Student: The target is type-1 glutamine synthetase 1 (glnA1) from Dictyostelium discoideum: PRNSLQRAIDRLKNKFGISLKGSFEEEFYLIKKGDNNNSSVASLLNSIEKLDHGTFANYHSLDCYGDILEKITNALEEQGLPIEQLLSESGSGQFEITIDYTDIMEACDRHIIVRQTINSIASYNGYIATFIPKPFDGLVGSGCHAHLSLWDTNDSNLTPDANGECGLSLVNQFFIGGLLKHSKSLTALFNTTPNSYKRLKPFYWSGCNVSWGLDNKESFIRIPSSPFSATDGCSNFEIKTIDHTSNPYLAMAGIIHAGFDGIENSIAPPPPTSLFDQSVLNNQLIPSNFEDAIQSLKENHYLCENIGNDISNAFIHVKLAENKILKELSDDDQILKLLELF

The starting nanobody, numbered sequentially, is: QLQLVESGGGLVQAGGSLRLSCTASGFTYTMGWFRQGPGKEREFVASISWSGKSTYYADSVKGRFTISRDNAKNTLYLQMNSLKSEDTAVYYCAASITYRGSHLWSEDKYDYWGKGTRVTVSS

The two are predicted to dock like this:
């Protein structure tokens, strides 16, 4: 998969003089290990609820979060991974770490190290860190959002154009047009377990609408605004559906080839949408399950060939077999199984 | 919204000591002190992590000022010893409810600010 990404990077650069930079928003839960090893989903949820329930009335609970988060951030910085931001939602046990953007191969390599570091530090300090897309039905899901931008051979950002739709250059709009054209197939690369599709629902801010728009959290492609967007344009775009079940190299290879198709064929995206246009968007969703997503990928000979037919065929066969095994488990047993992997 | 209220400022003789306090209305991850002297831009003084184990000081105050916090009281302190006339400023409490990475001496790492407490050091 890493070699497949390198070929995609080279293809985009050789044909158009364009390179991709990006970063991932790493969302995860921290669960304190209990005396009974957290052997059920109910006990895992109780561990989060007990910690969060006493947070403002119990400084010991607040100190435990601060201590573990400080250890995680120190470890990442000692490894040379410059943290842009760490966010928490008070009372939820969920956190998000974002590393500074860089060229896309290094961003994918950094993603692997971030996950390994968070898992190791958490485990050593009496926590379970989990990146499962929807571990708890009543709580917010965990995504792995990608922020991306296009750059020329002079290392100038090609993404912004203050006069362009949503503050984007025409070439970036064509890239997005390609992404939307291939969005159903890309979903198979982004969301590879049955659990992934519990997160991917309308009105969950997961991005399951096949659309794009400025600050639209329900769109597959969100264009983040800044105070300077009206004068300078928007510097990047965000793919919201990706989760931690994806192989980042394979997912990004698919993104590049899809965007390449958009640029090469001048594929304009549909008009952008806002959150207030939900009635128009209800008929254009990504697949609601993995079987439909993988079928779309299987029929997408363009993506399969460019990623590599051998790699694509292996991915399809392995993931279908894995999904079949997972679907035989109860929802709770799926979570417990996935804790070993994510 | 999170509120930060400073206290403890006042008039003090050069070489004297003063202790500033800042009470937060809720959870804070990183807290710090900044100051703005007459006709100057606001500058970093000191910062401290939630656990209190990571502290940072501007070179101009290192060895003379000590930052600490009492999480049970949601209160940040700045013990200022061996005060000089150059320490005359309005001192601001600043906080973030999230970790903002390195460079905690930069104002853009703090989302919440107090109204300030005035310290005057007479010669």
């Amino acid at each position: 998969p890493r070699n497949s990404l390198q070929r995609a990077i080279d293809r985009l650069k050789n044909k158009f003089g364009i390179s991709l930079k990006g970063s991932f928003e790493e969302e995860f839960y921290l669960i304190k290990k209990g005396d009974n090893n957290n052997s059920s989903v109910a006990s895992l949820l109780n561990s989060i609820e007990k910690l969060d329930h006493g947070t403002f009335a119990n400084y010991h609970s607040l100190d435990c979060y601060g201590d573990i988060l400080e250890k995680i951030t120190n470890a990442l910085e000692e490894q040379g991974l410059p943290i842009e931001q760490l966010l928490s939602e008070s009372g939820s046990g969920q956190f998000e770490i974002t590393i500074d953007y860089t060229d896309i191969m290094e961003a994918c390599d950094r993603h692997i190290i971030v996950r390994q570091t968070i898992n190791s530090i958490a485990s050593y300090n009496g926590y379970i860190a989990t990146f499962i897309p929807k571990p708890f039905d009543g709580l917010v899901g965990s995504g792995c959002h990608a922020h991306l931008s296009l750059w020329d051979t002079n290392d100038s950002n090609l993404t912004p154009d203050a006069n362009g739709e949503c503050g984007l250059s025409l070439v970036n709009q064509f890239f997005i047009g390609g992404l939307l054209k291939h969005s159903k197939s890309l979903t198979a690369l982004f969301n590879t377990t049955p659990n992934s599709y519990k997160r991917l629902k309308p009105f969950y801010w997961s991005g399951c609408n096949v659309s794009w728009g400025l600050d639209n959290k329900e769109s597959f492609i969100r264009i983040p605004s800044s105070p300077f967007s009206a004068t300078d344009g928007c510097s990047n775009f965000e793919i919201k559906t990706i989760d931690h079940t994806s192989n980042p190299y394979l997912a990004m290879a698919g993104i590049i080839h899809a965007g390449f198709d958009g640029i090469e064929n001048s594929i304009a995206p549909p008009p952008p949408t806002s959150l207030f246009d939900q009635s128009v968007l209800n008929n254009q969703l990504i697949p609601s399950n993995f079987e439909d997503a993988i079928q779309s990928l299987k029929e997408n000979h363009y993506l399969c060939e460019n990623i590599g037919n051998d790699i694509s065929n292996a991915f399809i066969h392995v993931k279908l077999a894995e999904n079949k095994i997972l679907k035989e488990l109860s929802d709770d047993d799926q979570i417990l199984k996935l804790l070993e992997l994510f | 919204q999170l509120q930060l209220v400073e206290s403890g400022g006042g008039l003090v003789q050069a070489g004297g000591s003063l202790r500033l306090s800042c009470t937060a209305s809720g959870f804070t991850y990183t807290m710090g002190w900044f100051r703005q002297g007459p006709g100057k831009e606001r500058e970093f003084v000191a910062s401290i992590s939630w656990s209190g184990k990571s502290t940072y000081y501007a070179d101009s105050v290192k060895g003379r000022f000590t930052i600490s916090r009492d999480n049970a009281k949601n209160t940040l302190y700045l013990q200022m010893n061996s005060l000089k006339s150059e320490d005359t400023a309005v001192y601001y409490c600043a906080a973030s409810i999230t970790y903002r990475g390195s460079h905690l001496w930069s104002e853009d790492k703090y989302d919440y600010w107090g109204k300030g407490t005035r310290v005057t050091v007479s010669s």

All structures and binding effects here are computed rather than measured.

The first mutant of the binder is T98V+R100T+D108G. In the model, does it tighten or loosen the complex?

Tutor: Neither; it fares as poorly as the start, which remains the current lead. Neither design has a reliable position on the target, so there are no contacts to interpret.

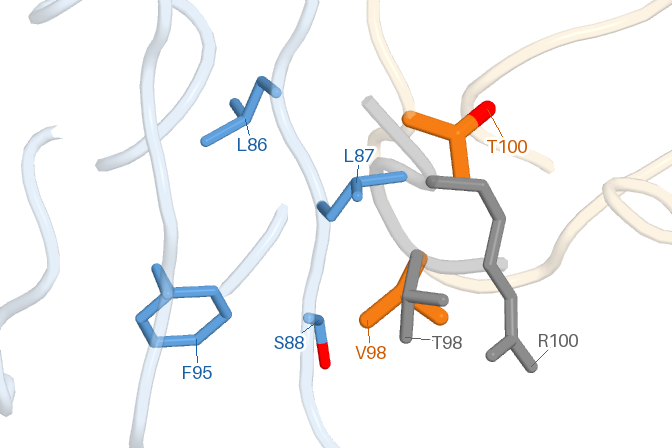
T98V and R100T, with the old binder laid onto the new pose, old side chains gray, new ones orange, and target L86, L87, S88 and F95 blue. Only one of the repeated predictions is pictured each time, with dashes for its possible hydrogen bonds; only those that persist from model to model count as bonds in the text.

Student: So the old residues in Y29W+R100Y have no dependable contacts. Does this mutant show enhanced predicted affinity?

Tutor: Yes, and it becomes the current lead. Its placement is still uncertain, so contacts cannot explain the gain or tell us which new aromatic ring matters.

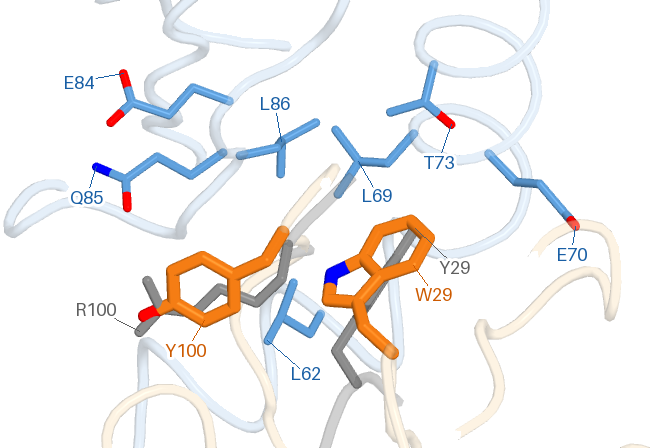
Y29W and R100Y near target L62, L69, E70 and Q85.

Student: G101S replaces a glycine whose partners are unclear. Is it expected to strengthen or weaken the complex?

Tutor: It weakens the modelled complex, so glycine stays. The loop may need glycine's backbone freedom, but without a trustworthy pose that is a guess.

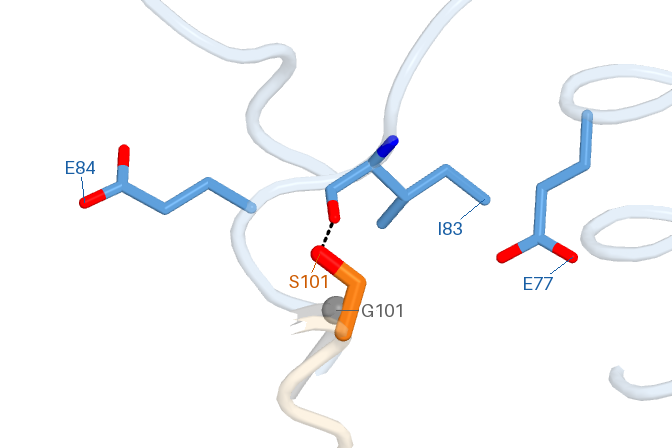
G101S near target E77, I83 and E84.

Student: W50R+K53G+S102R also changes residues with no established contacts. Does the modelled complex tighten or loosen?

Tutor: It is predicted to tighten greatly, and this becomes the current lead. The binder now has a credible pose: its R50 lies against target E70 and forms a salt bridge with it, while its R102 pairs with target D100. Binder G53 makes no lasting contact. Matching arginines to acidic residues probably helps, though the three effects cannot be separated.

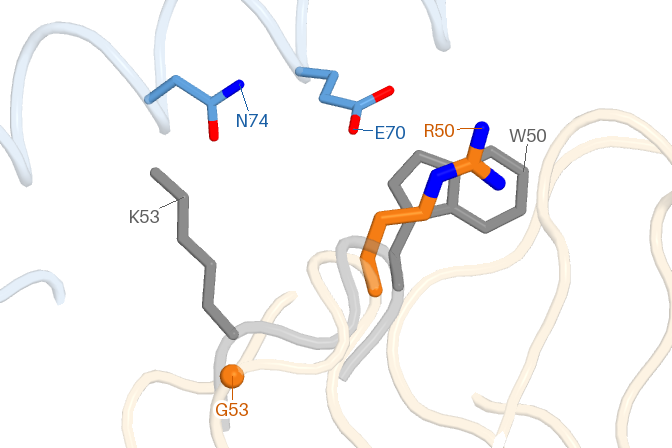
W50R and K53G near target E70 and N74.

Student: Binder I97 touches target Y59 and L62, and binder T98 touches target L87. Does I97M+T98V enhance predicted affinity?

Tutor: No, it is comparable, and the current lead stands. M97 meets target N58 and Y59, and V98 keeps the L87 contact. Binder Q1 gains packing and a hydrogen bond with target H60, but binder G101 loses a backbone hydrogen bond to target I83, and the R102 salt bridge disappears. The gains and losses may cancel.

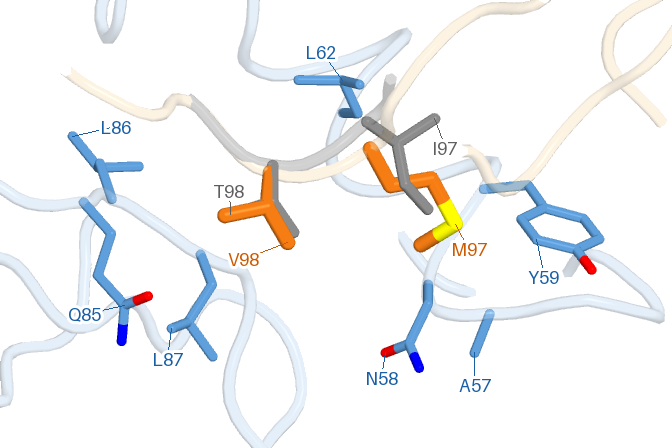
I97M and T98V near target N58, Y59, L62 and L87.

Student: Binder S51 has no steady partner. Does S51K strengthen or weaken the predicted complex?

Tutor: It does neither, so it is dropped. The longer lysine reaches target N74, while binder F27 loses a backbone hydrogen bond to target D63, perhaps an even trade.

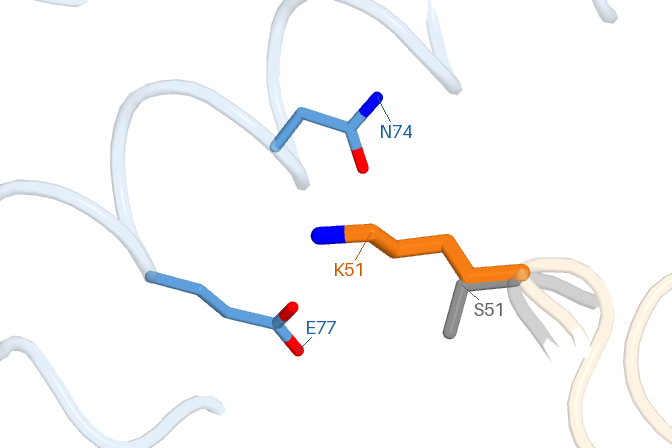
S51K near target N74 and E77.

Student: In T98V+W105T, the old threonine rests on target L87 and the tryptophan has no regular contact. Is the computed complex tighter or looser?

Tutor: Tighter in the model, and both substitutions join the current lead. V98 still rests on L87, and T105 stays out of steady contact. Valine plausibly suits a leucine neighbor better than polar threonine does. However, T98V brought no gain in its two earlier combinations, so removing the tryptophan may matter too.

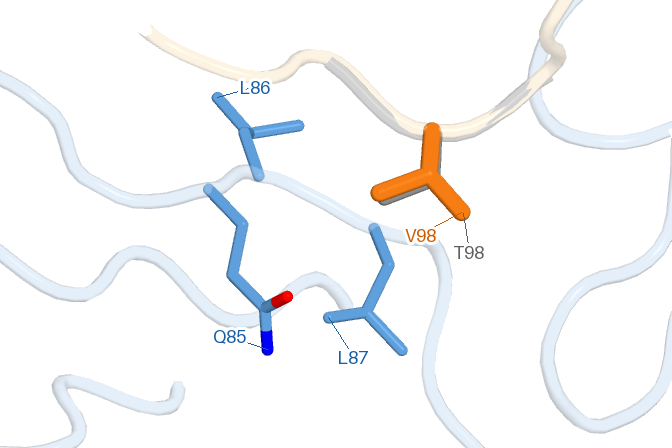
T98V near target Q85, L86 and L87.

Student: D108G+K109D changes two charged residues that don't consistently touch the target. Is predicted affinity enhanced?

Tutor: No, comparable, and the pair is left behind. The new residues don't engage the target either, which probably explains why so little changes.

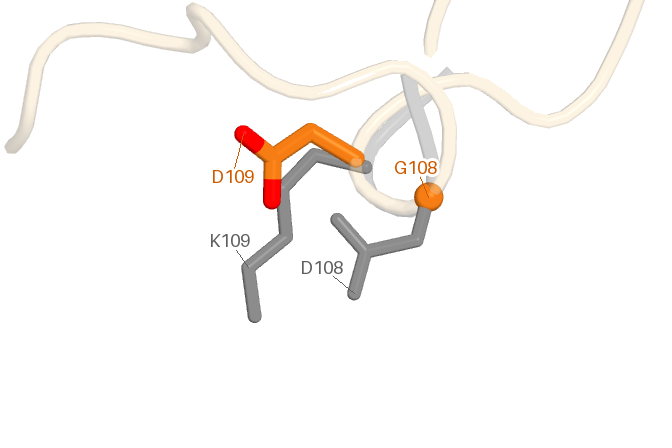
D108G and K109D, with no target residue close enough to draw.

Student: Binder Y112 leans on target Y59. Does Y112W strengthen or weaken the modelled complex?

Tutor: It is predicted to weaken it slightly, so tyrosine stays. Tryptophan still meets Y59, but binder I97 trades target L62 for A57 and N58, and binder F27 loses its bond to target D63. The larger ring may nudge its neighbors out of place.

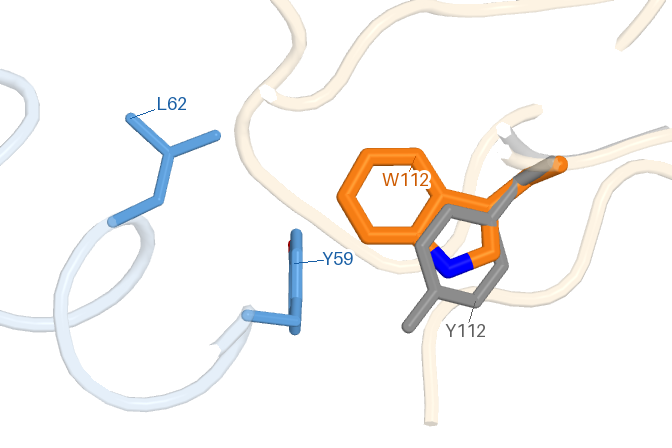
Y112W near target Y59 and L62.

Student: Binder T105 has no stable contact. In the model, does T105Y tighten or loosen the complex?

Tutor: Neither, and threonine is retained. Tyrosine finds no partner, although binder I97 picks up target N58. Since an aromatic ring is tolerated here, simple loss of bulk seems an incomplete explanation for the earlier gain involving W105T.

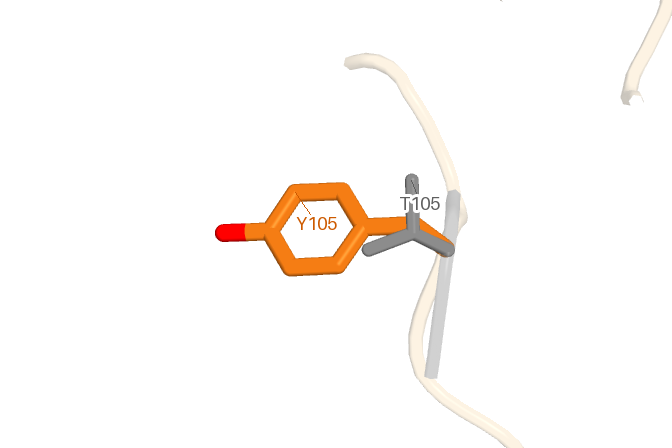
T105Y, with no target residue close enough to draw.

Student: S51Q returns to that unengaged serine. Does it show enhanced predicted affinity over the current lead?

Tutor: No, comparable, so the lead is unchanged. Q51 touches and hydrogen-bonds to target N74, and binder Q1 meets target F56. A surface hydrogen bond may only repay the cost of displacing water.

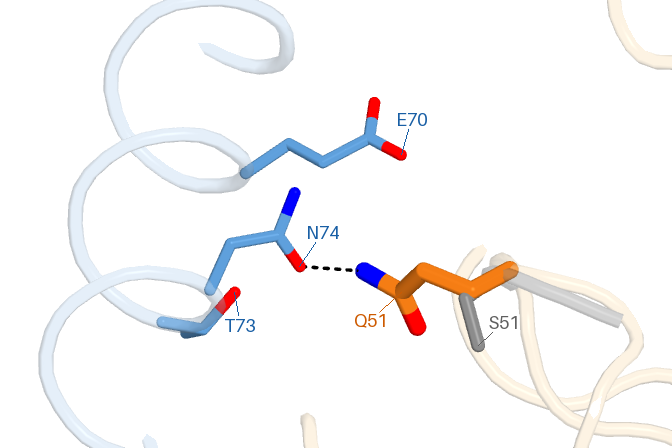
S51Q near target E70, T73 and N74.

Student: In S51Q+S54Y+K109D, none of the old residues holds on to the target. Is the complex expected to strengthen or weaken?

Tutor: It strengthens slightly in the prediction, and all three are carried forward. Q51 again hydrogen-bonds to target N74, while Y54 and D109 make no persistent contact. S51Q was neutral alone, as was K109D alongside D108G, so Y54 or the combination may be responsible. The contacts don't settle it.

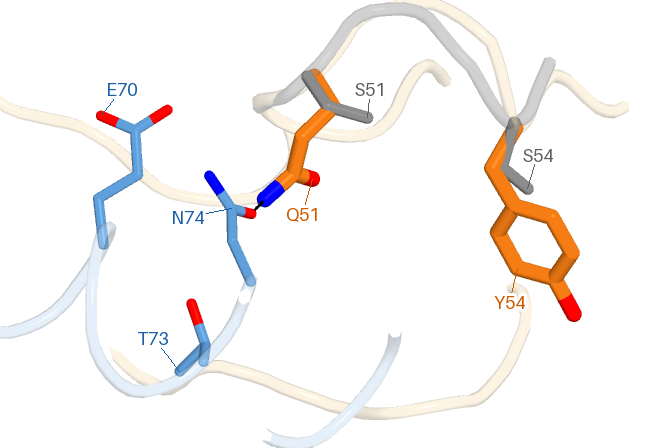
S51Q and S54Y near target E70, T73 and N74.

Student: What about R50H+V98T+Y99L? R50 has its salt bridge to target E70, and V98 touches target L87. Y99 lies against target T73, I83 and L86, hydrogen-bonds to E77, and pairs its backbone with that of L86. Is predicted affinity enhanced?

Tutor: No, it is greatly diminished in the model, and the current lead stays. H50 touches and hydrogen-bonds to E70, but the salt bridge is gone. L99 keeps the packing partners and backbone bond, but has no hydroxyl for E77. T98 touches target Q85 and L87, and binder W29 shifts from target E70 to L86. Poorer pairing with the two glutamates is a likely cause, although no substitution is isolated.

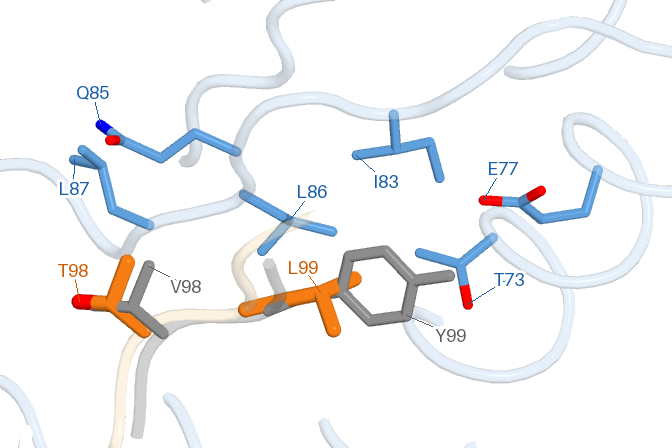
Y99L and V98T near target T73, E77, I83, Q85, L86 and L87.

Student: T105Y+D108G replaces two residues without steady target contacts. Does the computed complex tighten or loosen?

Tutor: Neither, so the pair is not kept. Both positions remain unengaged, and binder Q51 switches its hydrogen bond from target N74 to E70, apparently an equal exchange.

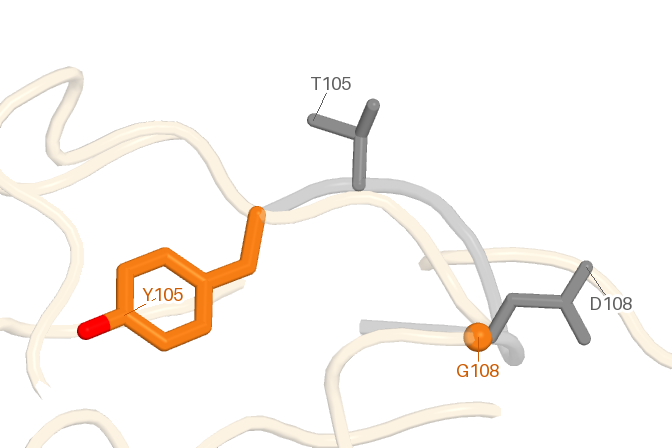
T105Y and D108G, with the old binder laid onto the new pose and no target residue close enough to draw.

Student: Which design is best overall?

Tutor: The one carrying Y29W+W50R+S51Q+K53G+S54Y+T98V+R100Y+S102R+W105T+K109D. It is predicted to bind far better than the start, with a confidently modelled interface: QLQLVESGGGLVQAGGSLRLSCTASGFTWTMGWFRQGPGKEREFVASISRQGGYTYYADSVKGRFTISRDNAKNTLYLQMNSLKSEDTAVYYCAASIVYYGRHLTSEDDYDYWGKGTRVTVSS

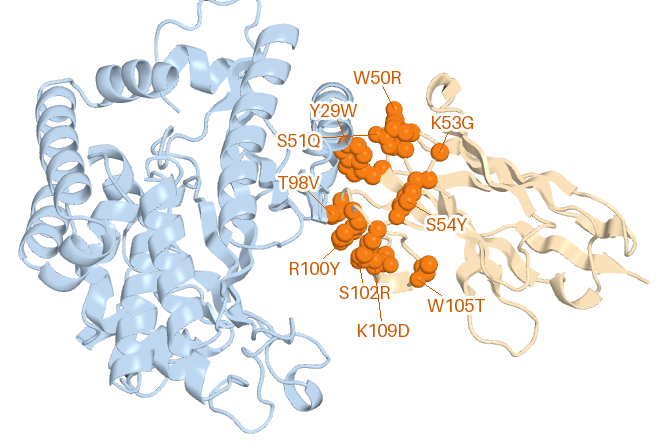
The whole final complex, with the target pale blue, the binder pale orange and side chains that differ from the start as orange spheres.

Student: What does this target want from a binder?

Tutor: The predictions favor hydrophobic packing across its helices and strands, with polar partners for its glutamates. On the helices, binder L2 and I97 meet target Y59, while binder F27, W29 and I97 gather around target L62. W29 also reaches target L69 and E70, and F27 makes backbone hydrogen bonds to target Y59 and D63. Arginine at binder position 50 supplies a positive charge for E70, while glutamine at 51 bonds to target N74 but adds little alone.

Along the strands, the favored design places a small nonpolar V98 on target L87 and an aromatic Y100 on target Q85. Binder Y99 spans both regions, bonding to target E77 and the L86 backbone. Binder G101 pairs with the backbone of target I83 and E84, which may be why glycine is preferred to serine.

The predictions argue against giving up R50, V98 and Y99 together, against serine at 101 and, mildly, against tryptophan at 112. Binder positions 105, 108 and 109 make no steady contact with any residue tried there, so they look unpromising for extending the interface.